# Fitting a two-helix minibinder to a Gordonia DUF3263 protein

The binder covers a mostly helical surface in the N-terminal half of the target, a DUF3263 domain-containing protein from Gordonia. The patch mixes small, hydrophobic, aromatic and charged side chains, and the 65-residue binder lays two helices against it. All structures and binding effects here come from computation, not from experiments at the bench.

Target sequence: MAERVDWSRERGAMLAFAMHWAPYGGGDPEDIWITFGISARTYFLRLQALLNQALPAGVDDDTWRRLQQLCADRLTTDPEVA

Starting binder: MSEEERRKRRLIIEIIKAIERIARLKAIIKEIGDSEISKFLKEVYKGRIEQLKDRLKELIEELKQ

Predicted structure:
């Protein structure tokens, strides 16, 4: 219930990126680096933490769960995300 | 080839990469929607584009020297 309002800029960008690239596997490490300046593993760890929070308005439950599964798959598949 | 030719070829490669990255980010901005969440990503890309434009100017100046 208690959500952090001040995080919305970065977290919104991370979520938008995830939704945009979900049909293509969630994003290449180079695109993640260009976008956020972090490793793919760091990105998906932070995204996973975001996805464990309440579903935001405008995102259906199926999309949210698919993103959660995508994060889990990326975090278990290779070392960089690997 | 000479060190100078190697330096110029490296600079040309970096210039091409910067131009391609700018074009890619502009295309992505056009593809994502106008939702509240998309605003955050667009602002990130706009900032990256400005950084790349500044880098491009520096690379071009180095190439001409």
């Amino acid at each position: 219930m208690a959500e952090r309002v001040d995080w919305s800029r970065e977290r919104g960008a991370m979520l938008a990126f995830a939704m945009h690239w979900a049909p293509y596997g969630g994003g290449d490490p180079e695109d993640i680096w260009i976008t956020f300046g972090i490793s793919a593993r760091t990105y998906f760890l932070r995204l996973q933490a975001l996805l464990n929070q309440a579903l935001p308005a405008g995102v259906d439950d199926d999309t949210w769960r698919r993103l959660q599964q995508l994060c889990a798959d990326r975090l278990t598949t290779d070392p960089e995300v690997a | 080839m000479s060190e100078e030719e190697r330096r110029k070829r490296r600079l040309i490669i970096e210039i091409i990469k910067a131009i391609e990255r700018i074009a890619r980010l502009k295309a992505i901005i056009k593809e994502i929607g106008d939702s509240e969440i998309s605003k955050f990503l667009k602002e990130v890309y706009k900032g990256r584009i400005e950084q790349l434009k500044d880098r491009l100017k520096e690379l071009i100046e180095e190439l001409k020297q």

## 1. I37->H and R48->G

What happens when both swaps enter the binder's second helix?

Result: The candidate is predicted to bind worse and cannot be placed reliably. Binder I37 originally rests on target L15 and A16, while binder R48 hydrogen-bonds to the backbone of target I34 and T35. Histidine is more polar than isoleucine, and glycine removes a side chain and can loosen a helix. Either swap could be responsible.

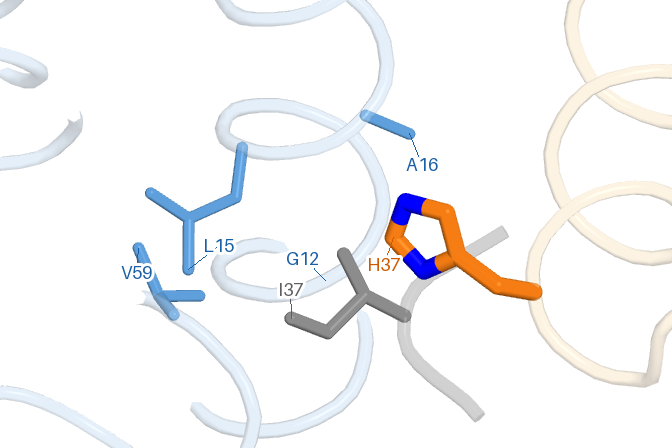
I37->H near target G12, L15 and A16, with the old side chain gray, the new one orange and target residues blue. The close-ups each come from a single predicted structure, whose polar contacts are dashed; only those that persist from model to model count as bonds in the text.

## 2. R24->Q

How does glutamine fare at this site in the first helix?

Result: The swap is expected to reduce affinity, and the binding mode becomes uncertain. Binder R24 forms a salt bridge with target D31. Glutamine is shorter and uncharged, so it may fail to keep hold of that carboxylate in the starting arrangement.

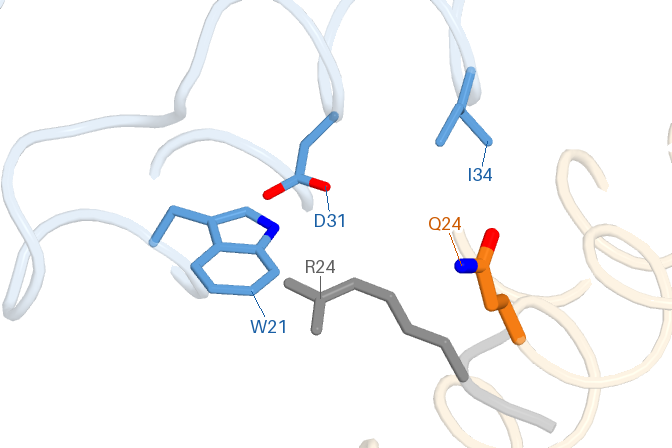
R24->Q beside target W21, D31 and I34.

## 3. R24->Y

What about tyrosine at the same position?

Result: This is predicted to be neutral, so the starting design stays. The tyrosine lies against target D31 and hydrogen-bonds to it, replacing the salt bridge. Reaching D31 seems to matter more here than carrying a positive charge.

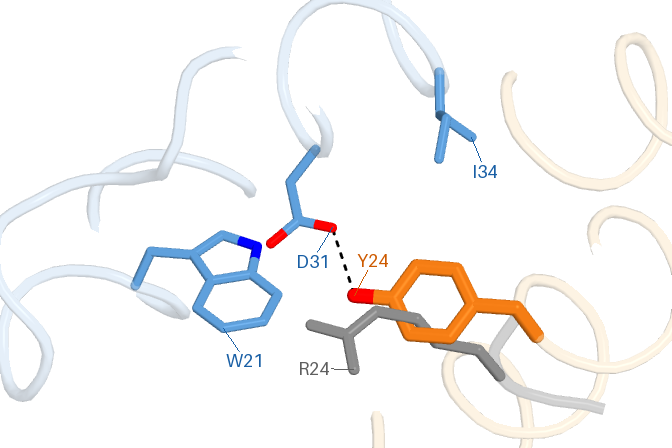
R24->Y beside target W21, D31 and I34.

## 4. S38->L

What does leucine do in place of a small polar residue on the second helix?

Result: Predicted affinity stays about level, and the swap is dropped. Binder S38 only grazes target A16, and the leucine only grazes target H20. Binder R48 gains a hydrogen bond to the backbone of target W33, with no evident benefit.

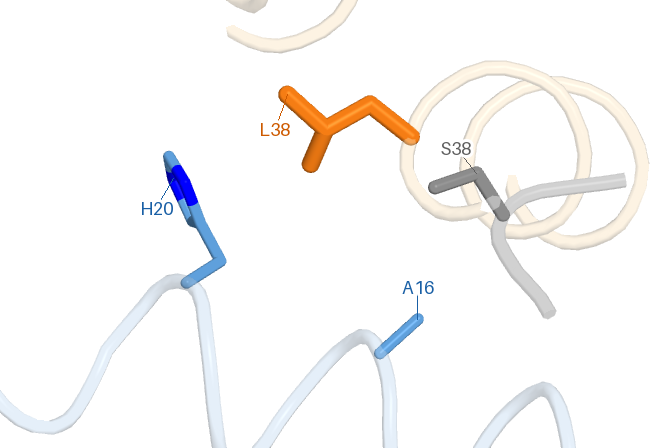
S38->L near target A16 and H20.

## 5. L25->N

How does asparagine compare with leucine on the first helix?

Result: The modelled interaction gets weaker, with no dependable placement. Binder L25 sits against target I34. A polar amide is probably a poor partner for that hydrocarbon side chain, because burying it costs hydrogen bonds to water.

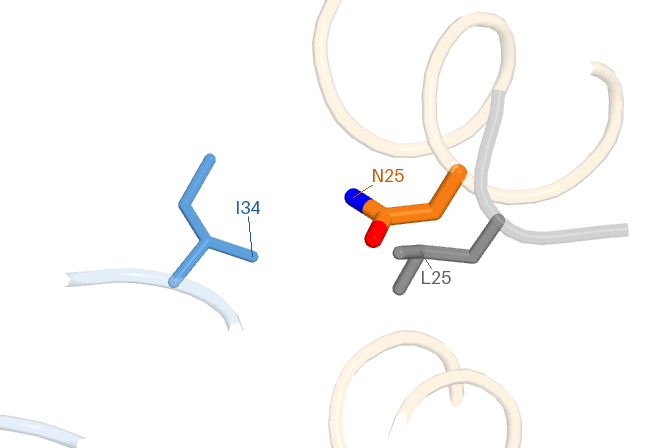
L25->N next to target I34.

## 6. L41->F

What follows from an aromatic ring midway along the second helix?

Result: The swap is expected to enhance affinity, and this candidate becomes the running best. Binder L41 contacts target A13, A16 and F17. Phenylalanine keeps these and adds H20 and T35, plausibly filling the hollow between them more fully.

The binder also shifts. Its R21 and L25 leave target I34, and its R24 loses the salt bridge to target D31. Now R21 pairs with target D28, R24 leans on target Y24, and L25 rests on target W21. The gain may reflect this whole rearrangement.

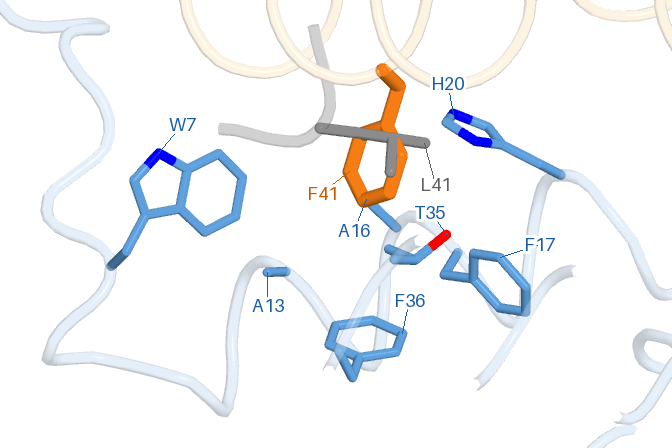
L41->F among target A13, A16, F17, H20 and T35.

## 7. A27->D

What is the effect of an acid at this first-helix position?

Result: The candidate is predicted to bind better and takes over as the running best, carrying F41 and D27. Both alanine and aspartate merely brush target Y24, so the contacts do not explain the gain.

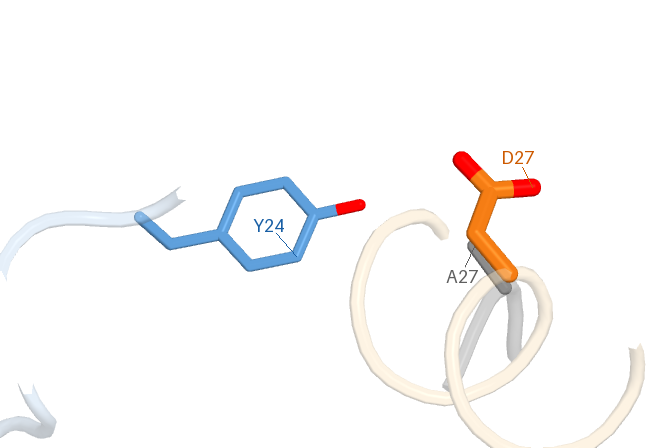
A27->D near target Y24.

## 8. R48->Q

How does the second helix respond to glutamine at position 48?

Result: The swap is predicted to be strongly deleterious, leaving no trustworthy pose. In the running best, binder R48 lies along target E30 and I34 and forms salt bridges with E30 and D31. Glutamine probably lacks both the reach and the charge to serve this acidic pair.

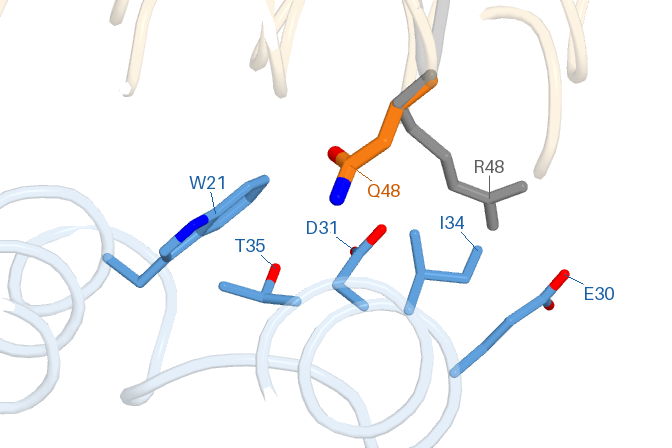
R48->Q, overlaid on the earlier pose, with target E30, D31 and I34.

## 9. R24->Q and S38->D

What comes of making one swap on each helix?

Result: The modelled interaction gets stronger, and both swaps join the running best. Binder Q24 keeps arginine's contact with target Y24 but gives up W21. Binder D38 hydrogen-bonds to target H20, where serine has no lasting contact, and binder R21 gains packing against target W21 and D28.

Neither swap can be credited alone. Glutamine may be acceptable now, unlike in candidate 2, because position 24 no longer supplies the salt bridge to target D31.

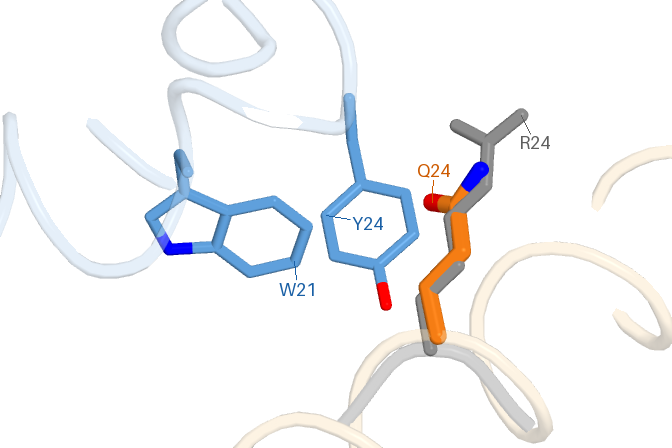
R24->Q beside target W21 and Y24.

## 10. F41->L and V44->I

How do these nearby swaps on the second helix play out?

Result: Predicted binding is much worse, and the pose is unresolved. Binder F41 touches target A13, A16, F17, H20 and T35, whereas binder V44 only skims T35. Losing the ring is the likelier cause, given candidate 6, although this pair does not isolate it.

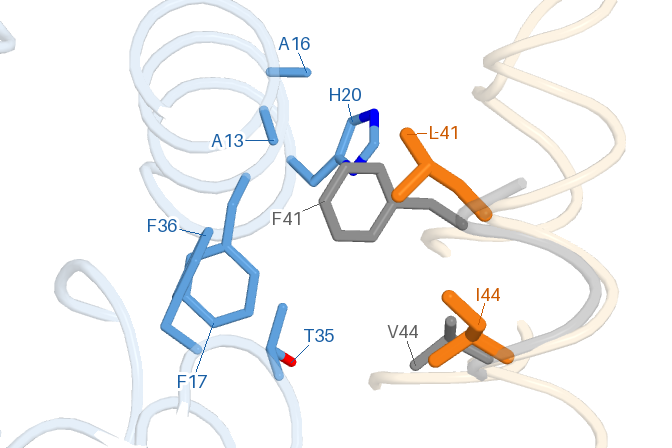
F41->L and V44->I, overlaid on the earlier pose, with target A13, A16, F17, H20 and T35.

## 11. R21->I and Q24->Y

What happens with isoleucine and tyrosine a turn apart on the first helix?

Result: The pair is expected to reduce affinity sharply, and no convincing complex emerges. Binder R21 rests on target W21 and forms salt bridges with D28 and D31, which isoleucine cannot do. Binder Q24 contacts target Y24, and a bulkier ring there might also interfere. The two effects cannot be separated here.

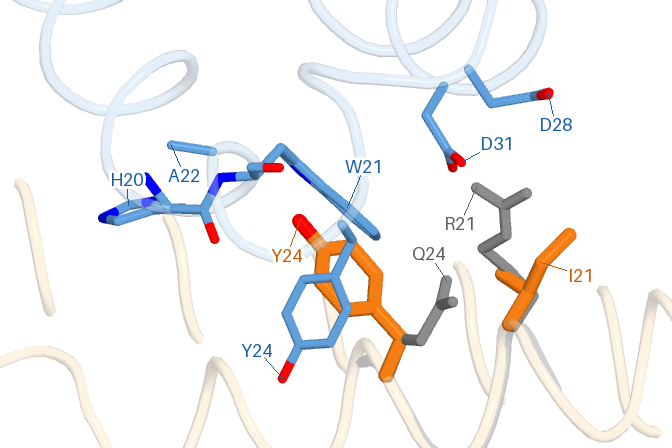
R21->I and Q24->Y, overlaid on the earlier pose, with target W21, Y24, D28 and D31.

## 12. I28->A

What does a smaller side chain do at this first-helix site?

Result: The modelled interaction gets far weaker. Binder I28 nestles against target H20, W21 and Y24, but alanine reaches only W21. Binder R21 also loses its contact with target W21 and its salt bridge to D28. The isoleucine's bulk appears to fill this aromatic cluster and steady the neighbouring contacts.

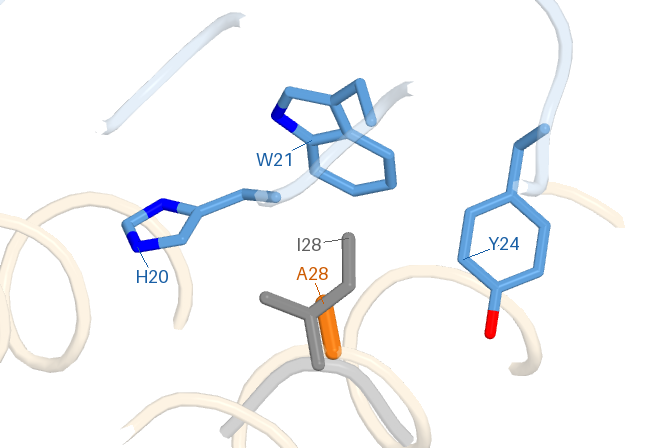
I28->A among target H20, W21 and Y24.

## 13. R55->I

How does isoleucine fare late in the second helix?

Result: Little change in affinity is predicted, and R55 is kept. Its salt bridge with target E30 disappears, and isoleucine makes no persistent contact in return. The bridge may be dispensable because binder R48 also engages E30.

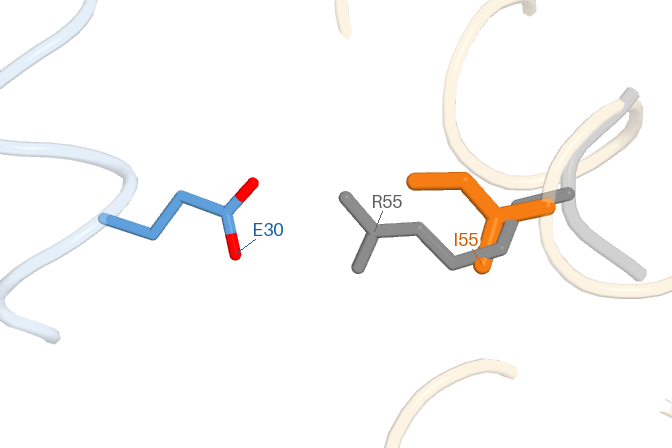
R55->I near target E30.

## 14. R21->M

What does a long, flexible, uncharged residue do at position 21?

Result: This candidate is predicted to bind far worse, with its placement in doubt. Methionine could mimic the arginine's packing on target W21, but not its salt bridges to D28 and D31. Together with candidate 11, this suggests the positive charge matters.

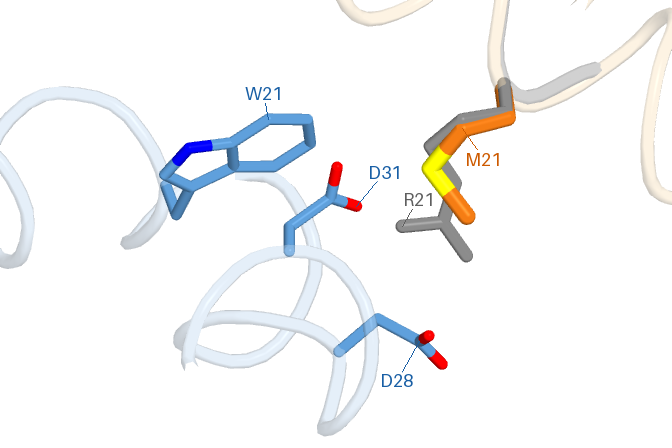
R21->M, overlaid on the earlier pose, with target W21, D28 and D31.

## 15. R48->Y

How does tyrosine perform at position 48?

Result: A large loss of affinity is expected. The binder adopts another pose, with its Y48 against target A16, F17 and T35, in place of arginine's contacts with E30, D31 and I34. As with glutamine, the missing salt bridges are a likely cause, and the new packing does not compensate.

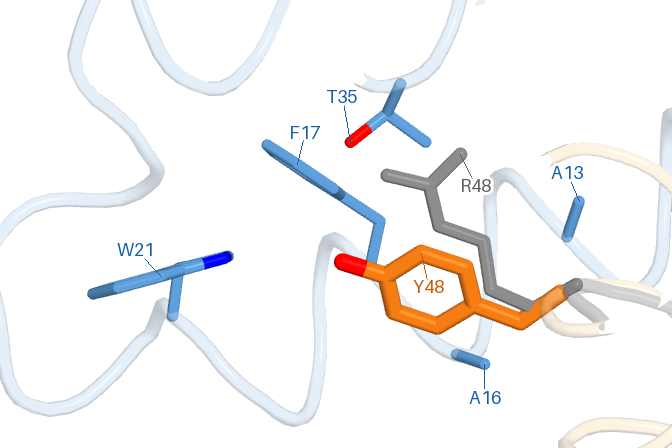
R48->Y, with the old binder overlaid on the new pose, near target A16, F17 and T35.

## 16. E43->K and V44->I

What do a charge reversal and a slightly larger neighbour do to the second helix?

Result: The pair is predicted to be neutral and is not carried forward. Binder position 43 makes no consistent target contact with either charge, and I44 only lightly meets target I34 and T35. The hydrogen bond from binder D38 to target H20 is lost without apparent cost. Tolerance of I44 here points further toward F41->L as the cause in candidate 10.

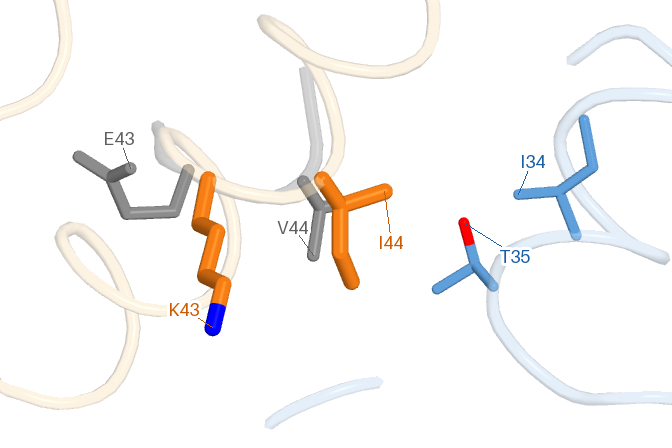
E43->K and V44->I, with target I34 and T35.

## 17. D27->G

What happens when position 27 has no side chain?

Result: The modelled interaction is essentially unchanged, so D27 stays. Glycine, like aspartate, makes only glancing contact with target Y24. The gain in candidate 7 is therefore hard to attribute to the negative charge.

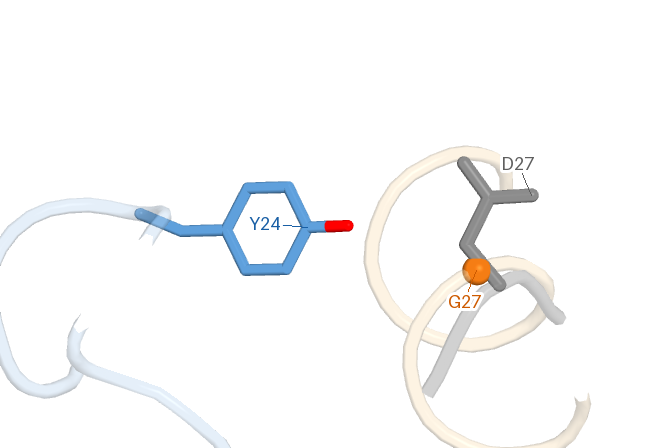
D27->G near target Y24.

## The final design and what the target wants

The best design overall is candidate 9, carrying R24->Q, A27->D, S38->D and L41->F. It is predicted to bind far better than the start, with a confidently modelled interface.

Final binder: MSEEERRKRRLIIEIIKAIERIAQLKDIIKEIGDSEIDKFFKEVYKGRIEQLKDRLKELIEELKQ

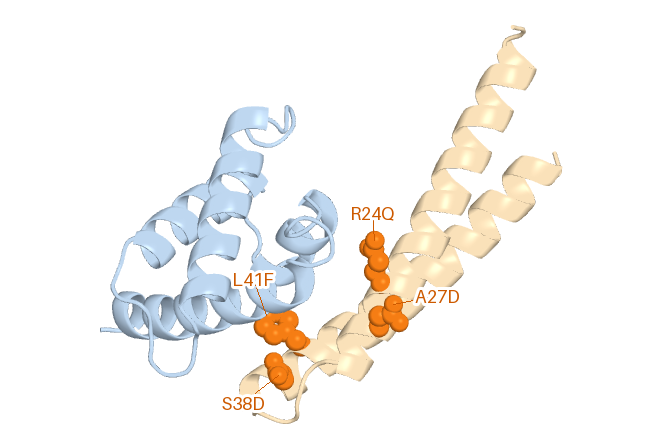
The final complex, with the target pale blue, the binder pale orange and side chains that differ from the start as orange spheres.

The predictions favor a hydrophobic centre supported by two arginines. Binder position 41 suits phenylalanine, spanning target A13, A16, F17, H20 and T35, and position 28 needs bulk like isoleucine's against target H20, W21 and Y24. Binder R21 serves target D28 and D31, while binder R48 serves E30 and D31.

Around these, binder L25 rests on target W21, I32 on H20, and I37 on A13 and A16. Binder Y45 packs against and hydrogen-bonds to target H20 and W21. These roles are less certain, since I32 and Y45 are never swapped, and L25 and I37 only in the starting pose.

Binder positions 27, 43, 44 and 55 tolerate some variation, and Q24 with D38 is favored as a pair, although the D38 hydrogen bond seems optional. The predictions argue against shrinking I28 or F41, making position 25 polar, or removing the charge at 21 or 48.